The target is O-glycoside alpha-1,2-mannosyltransferase homolog 6 (omh6) from Schizosaccharomyces pombe.

Here is its sequence: MYFLILFSSNAELGEVLRTMRSVEDRFNKRFHYPWTFYGMDEFTEYFMSTTSTIASGHCEYGTKGITYTNHLQFILTISYLVHWDLSQVKPLVENNRLYQQRADALAQENLSYVYSPLFHSFQDWVVRSLLYHPQLEYDYVWRIEPGLKLVCEEKKDIFSTFKDSDIVFTNHVCERKHSGIYAMEEAIEEYKILNTQGDFSNIWVYSNNYTYCKYWPFNEILSLKQIRHNQTYTNLINYLLGSGGTYYHRWTESDILSAAFGVLRARANHMESVGFFLNDDVHYCPETIPYTGRCACL

And here is our starting binder, a nanobody, numbered sequentially: EVQLLESGGGEVQPGGSLRLSCAASGFTFSVYAISWYRQAPGKQREWVSTITSGGNTYYAESVKGRFTISRDNAKNTLYLQMSSLRAEDTAVYYCAKDKPDRLFSVLSKPTDYWGQGTLVTVKP

Folding the sequences together gives this model.
Amino acid sequence: MYFLILFSSNAELGEVLRTMRSVEDRFNKRFHYPWTFYGMDEFTEYFMSTTSTIASGHCEYGTKGITYTNHLQFILTISYLVHWDLSQVKPLVENNRLYQQRADALAQENLSYVYSPLFHSFQDWVVRSLLYHPQLEYDYVWRIEPGLKLVCEEKKDIFSTFKDSDIVFTNHVCERKHSGIYAMEEAIEEYKILNTQGDFSNIWVYSNNYTYCKYWPFNEILSLKQIRHNQTYTNLINYLLGSGGTYYHRWTESDILSAAFGVLRARANHMESVGFFLNDDVHYCPETIPYTGRCACL
Amino acid sequence: EVQLLESGGGEVQPGGSLRLSCAASGFTFSVYAISWYRQAPGKQREWVSTITSGGNTYYAESVKGRFTISRDNAKNTLYLQMSSLRAEDTAVYYCAKDKPDRLFSVLSKPTDYWGQGTLVTVKP
């Protein structure tokens, strides 16, 4: 089954409502897919009531998680709130000379957020939520950033159009490799020694010695069926998370997921027919715009 | 452009109190988590405290119970109330825009936004 996911905060409610109105008007009013919301803080009653009024499907608000201490034997939900919580990072960052030395080195490479436990823990939490969050028991998720708007009416079911994909992407982002990315490549070489499954010759969407390209995560469809239930995916992603690289190497969730998709030769398809805006800074206009699509691409 | 201007530092005796302020402009203050960091002479920068856009607060263990972070979204101002100050709290204190914008700001404009800092000196 399918649903829409949005990572946001209560303070972003205005942008969330504008995004939901666009997606509901241009797509979801015909399909009634549910919305799931995640953020750093508990959502207010006002946020929940106003978003649920606009949604044509069920809304869920992420306040629960999974503890890793019970994953070994059967599906148990222990009453831990794996709500995003900065206090979980304390053992990794406080009085930790290695963490600090690596943050300083990364800052000299012009990398942002290298000192931020908030940033590091959020990247880790996003990936763990995609793997284990109990409210994400669906086959596919469309990840939508607040500020996204559709250009055209989408009369076809976008999910069924791409049902055979592991990832449906809108764009690639290419960046200079920083020392943390070389560290991820080394971690994957170590994983390769211990695990023979996978294609380790092409980790990234594209790369050379100095540049790598990864999936842009702000408008994408992911197969949670593959990410959660394919042991090859879960083993590699957990290996990367377990290294602490979001903290020590400033890995982002898109670094981790894109590397896993590369190693496992994920079935990737381009969402090229679906035009969108993201704020005033980013948009995509399809080259062929259907006359009847009520398109506004400018 | 993003600007963060710290103030309120100074000299204080052990056990004393200070209140730091950080005036923010050039971005929508209310949607970001904002943090305090500090850097003592000859030491590396360390995290002190964070307040989320929703007002949840987090503290490093070394300052818990002595420091209180707060924000005034109407004035675009972050505060750090420091009490029971110790010699070990001597540092330049920085405020920083610290919301984990999912990947957008990192991928499109990966720029740290720091203030210039304010010096706090606790006499030995």

Every structure and every effect on binding that I describe comes from a prediction model rather than an experiment.

## Variant 1: positions 101 and 103

Arginine in place of Asp101, with asparagine in place of Leu103, greatly weakens predicted binding. In the starting binder's CDR3 loop, Leu103 rests against target Phe218 and Glu253, while Asp101 has no steady partner. The variant cannot be placed reliably, so either the lost hydrophobic packing or the reversed charge could be responsible. We keep the start.

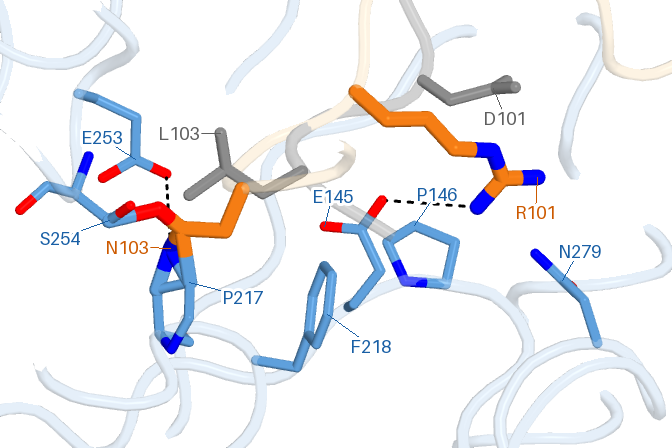
Asn103 and Arg101 appear with target Phe218 and Glu253, with old side chains gray, new ones orange and target residues blue. These views use one predicted model apiece and draw its polar contacts as dashes; the description keeps to bonds found in a majority of the models.

## Variant 2: positions 100 and 104

With isoleucine in place of Pro100 and leucine in place of Phe104, modelled binding moves neither up nor down. Position 100 still touches target Met40, Leu118 and Phe122, and position 104 still meets target Phe218. These nonpolar surfaces seem to accept one hydrophobic side chain for another. Neither change is kept.

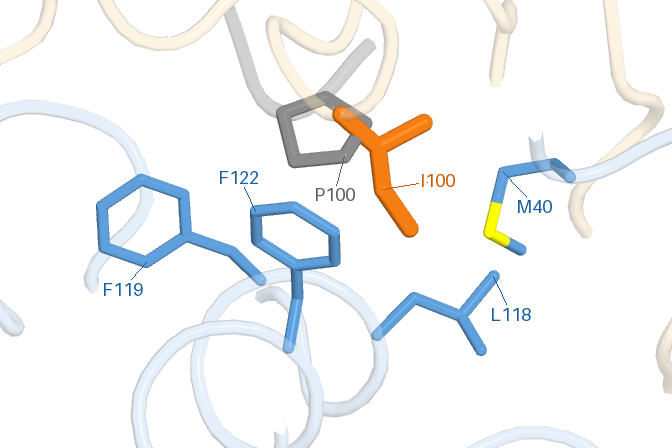
Isoleucine replaces Pro100 beside target Met40, Leu118 and Phe122.

## Variant 3: positions 104 and 110

Tyrosine in place of both Phe104 and Pro110 favors binding in the model, giving us the best design so far. Tyr104 keeps the contact with target Phe218 and adds a backbone hydrogen bond to target Glu145. Pro110 only grazes target Ser112, whereas Tyr110 bonds to it through the backbone. Since both bonds use the binder's main chain, the benefit may lie in how the loop sits.

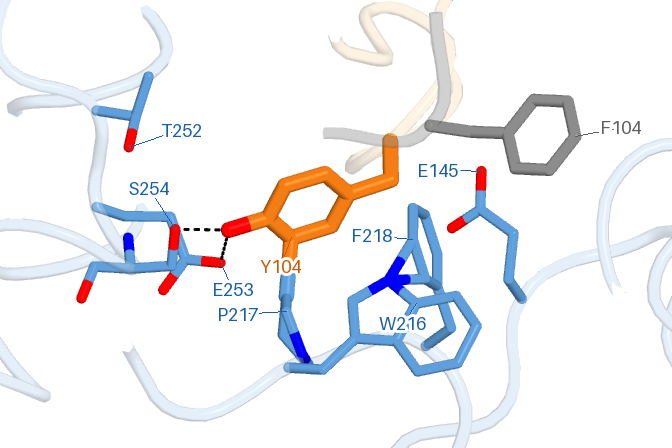
Tyrosine replaces Phe104 near target Glu145 and Phe218.

## Variant 4: positions 98 and 112

Tyrosine in place of Asp98, with serine in place of Asp112, sharply weakens predicted binding. Beforehand, Asp98 hydrogen-bonds to target Ser116, and Asp112 to the backbone of target Tyr113. Afterwards, the model finds no convincing arrangement. These short hydrogen-bond acceptors may anchor the ends of CDR3, though we cannot separate their roles. Both aspartates stay.

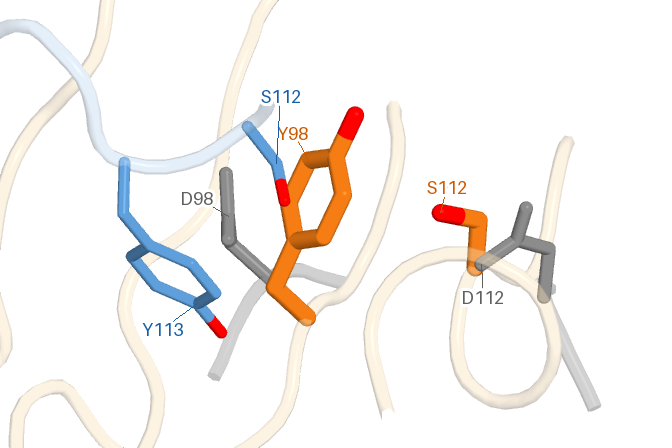
Tyr98 and Ser112 appear with target Ser112 and Tyr113, the old binder laid onto the new pose.

## Variant 5: positions 50 and 56

With leucine in place of Thr50 and glycine in place of Asn56, computed binding falls below the best design so far. In CDR2, Leu50 packs against target Leu118, which threonine only brushes, but glycine loses asparagine's hydrogen bond to target Asp41. The binder also shifts, and its Tyr37 lets go of the backbone of target Tyr115. The added packing apparently cannot offset these losses, so we drop the pair.

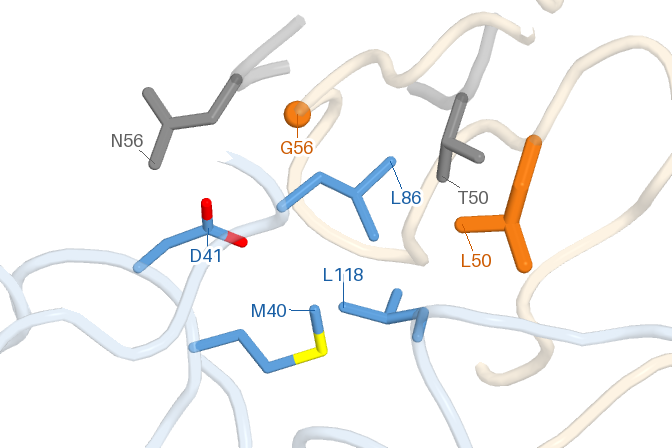
Leucine replaces Thr50 and glycine replaces Asn56 near target Leu118 and Asp41.

## Variant 6: positions 56 and 103

Histidine in place of Asn56, with glutamine in place of Leu103, is predicted to disfavor binding. Histidine preserves the hydrogen bond to target Asp41. Leu103 contacts target Val126, Pro217 and Glu253; glutamine keeps only Val126 and adds target Phe122. A polar amide against these nonpolar residues is a plausible cost, although binder Gly54 also loses its bond to target Asp41. Neither change goes forward.

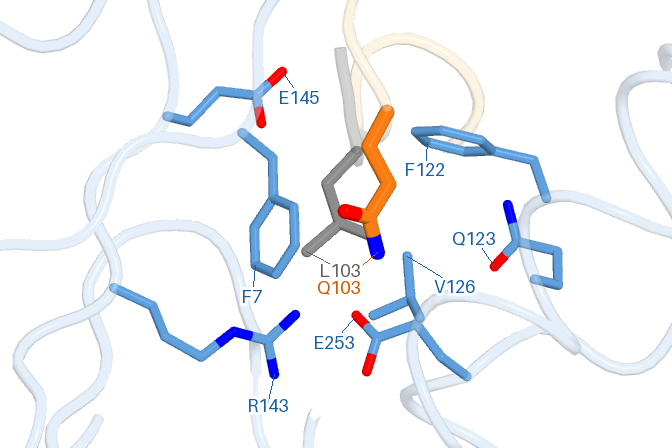
Glutamine replaces Leu103 near target Phe122, Val126 and Glu253.

## Variant 7: positions 100 and 110

Alanine in place of Pro100, with proline in place of Tyr110, greatly weakens modelled binding. In the best design so far, Pro100 only skims target Met40, and the Tyr110 backbone bonds to target Ser112. The variant has no dependable pose. Since the start tolerates Pro110, contacts alone don't explain so large a fall; moving a rigid proline may reshape the loop. We discard both changes.

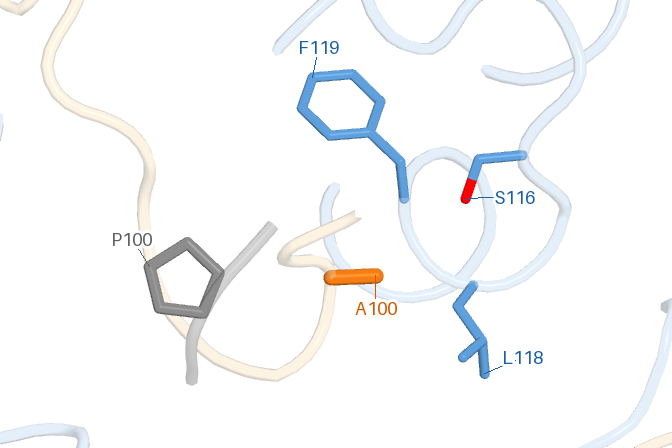
Alanine replaces Pro100 near target Leu118 and Phe119, the old binder laid onto the new pose.

## Variant 8: positions 56 and 101

With serine in place of Asn56 and tryptophan in place of Asp101, predicted binding moves upward, and we carry both forward. Serine retains the hydrogen bond to target Asp41. Asp101 sits close to that same negative residue, whereas tryptophan packs against target Phe7, Met40 and Phe122 and hydrogen-bonds to target Glu12. Trading charge repulsion for aromatic packing plausibly helps, though serine may contribute too.

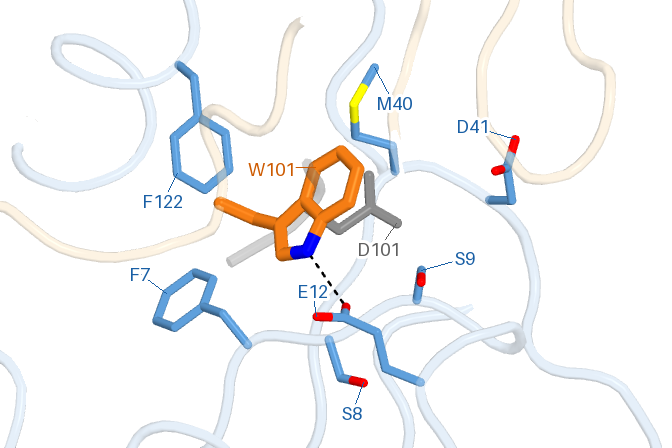
Tryptophan replaces Asp101 among target Phe7, Met40, Asp41 and Phe122.

## Variant 9: positions 97 and 99

Valine in place of Lys97, with asparagine in place of Lys99, has a roughly neutral influence on computed binding. Position 97 hardly reaches target Tyr113 either way. Asn99 gives up lysine's salt bridge to target Glu12 and its backbone bond to target Tyr113. The binder shifts and gains hydrogen bonds through CDR2, which may compensate. The best design so far stands.

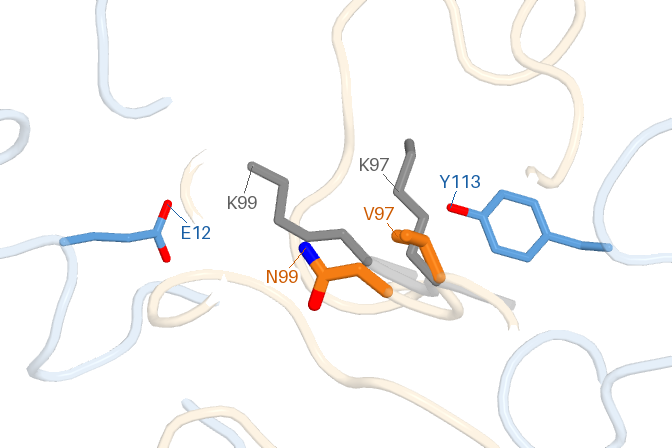
Asparagine replaces Lys99 and valine replaces Lys97, shown with target Glu12 and Tyr113.

## Variant 10: positions 101 and 105

Leucine in place of Trp101, with tryptophan in place of Ser105, severely weakens predicted binding. Ser105 has no consistent partner, while Trp105 lies against a broad target patch including Leu111, Phe119 and Trp216. But the binder shifts, and Leu101 loses target Phe7 and Met40 and scarcely reaches Phe122. The new bulk may pull the loop from its seat, so added contacts need not mean a better design. We keep neither change.

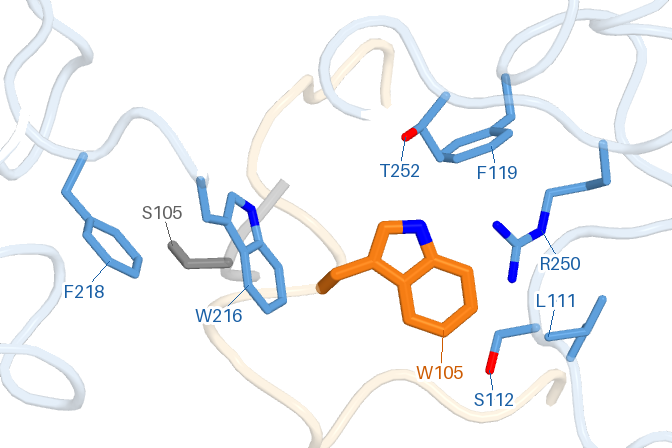
Tryptophan replaces Ser105 beside target Leu111, Phe119 and Trp216.

## Variant 11: positions 99 and 104

With leucine in place of Lys99 and aspartate in place of Tyr104, modelled binding moves downward. The pose shifts, and Leu99 loses the salt bridge to target Glu12, a loss that variant 9 tolerates. Tyr104 by now only brushes target Trp216; aspartate hydrogen-bonds to target Ser254 but lands near target Glu175 and Glu253. Repulsion among these acids is a likely cost, and we set the pair aside.

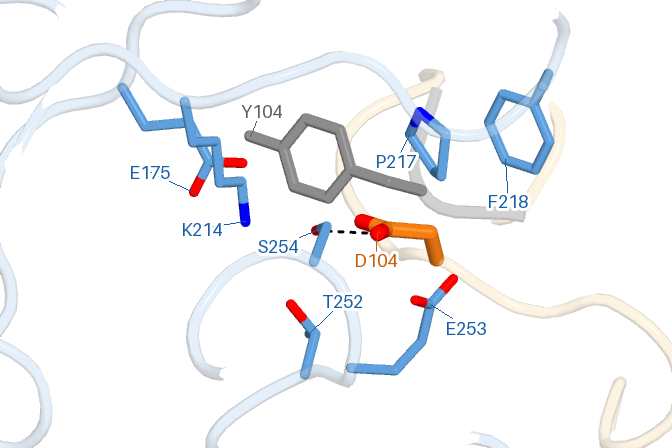
Aspartate replaces Tyr104 near target Glu175, Glu253 and Ser254.

## Variant 12: positions 31 and 99

Methionine in place of Val31, with phenylalanine in place of Lys99, strongly favors predicted binding, and this becomes the best design so far. In CDR1, Met31 gives up valine's packing against target Ala11 and Glu12. Phe99 trades lysine's polar bonds for a place among target Tyr113, Leu118, Phe119 and Phe122. A ring suits this largely aromatic cluster, which neither asparagine nor leucine at 99 engages well. That makes Phe99 the likelier contributor, though it is never tested alone.

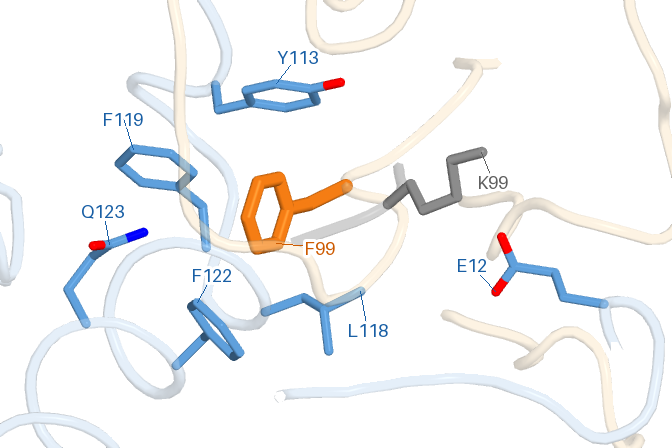
Phenylalanine replaces Lys99 among target Tyr113, Leu118, Phe119 and Phe122.

## Variant 13: positions 52 and 101

Isoleucine in place of both Thr52 and Trp101 has essentially no effect on computed binding. Ile52 still touches target Met40, but swaps threonine's hydrogen bond to target Asp41 for packing. Ile101 loses target Gly39 and Trp84 yet holds Phe7, Met40, Leu118 and Phe122. A smaller hydrophobic side chain can apparently serve here if it stays seated. We retain Thr52 and Trp101.

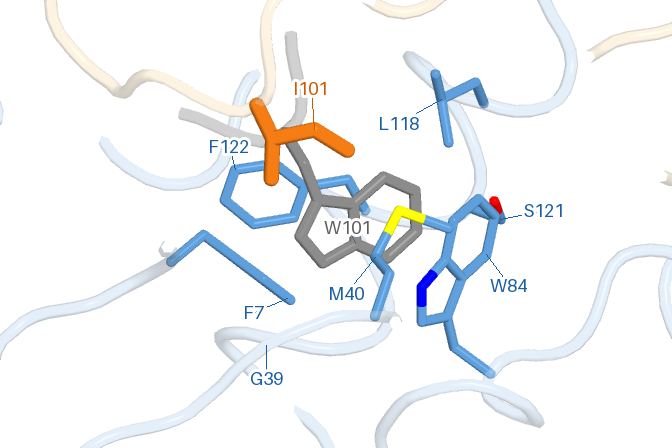
Isoleucine replaces Trp101 among target Phe7, Met40, Leu118 and Phe122.

## Variant 14: positions 30 and 102

With isoleucine in place of Ser30 and tyrosine in place of Arg102, predicted binding declines. Position 30 remains at the fringe, near target Ala11. Arg102 forms a salt bridge with target Glu12 and lies against target Glu145 and Pro146; tyrosine merely packs against Glu12, and the binder shifts. This acidic neighborhood probably prefers a positive charge. Both changes are dropped.

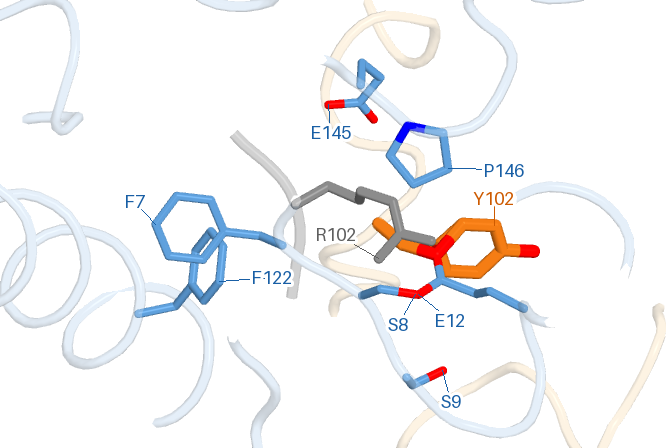
Tyrosine replaces Arg102 near target Glu12, Glu145 and Pro146.

## What this target wants

The best design overall is variant 12, predicted to bind far better than the start. It carries Met31, Ser56, Phe99, Trp101, Tyr104 and Tyr110.

Here is its sequence: EVQLLESGGGEVQPGGSLRLSCAASGFTFSMYAISWYRQAPGKQREWVSTITSGGSTYYAESVKGRFTISRDNAKNTLYLQMSSLRAEDTAVYYCAKDFPWRLYSVLSKYTDYWGQGTLVTVKP

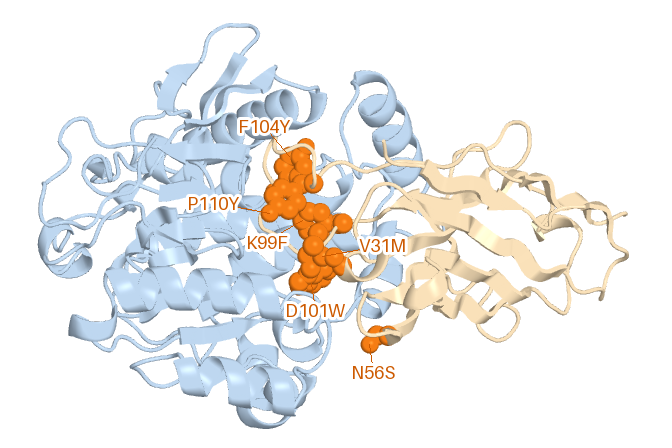
The whole final complex shows the target pale blue, the binder pale orange and the changed side chains as orange spheres.

So what should you take away? The predictions favor a hydrophobic CDR3 core around target Phe122: an aromatic ring at binder position 99, tryptophan or perhaps isoleucine at 101, and leucine at 103. Around that core, they favor arginine at 102, facing target Glu12, and aspartates at 98 and 112, bonding to target Ser116 and Tyr113.

In CDR2, they favor small polar side chains at 52 and 56 that bond to target Asp41, although 52 also tolerates isoleucine. The binder's framework residues Tyr37, Arg45 and Trp47, never varied here, complete the modelled grip around target Tyr115 and Pro117.

Remember that every change comes paired, so these preferences are inferences. With that caution, the predictions argue against acids at binder positions 101 and 104, polar amides at 103, glycine at 56, bulk at 105, and relocating proline within CDR3.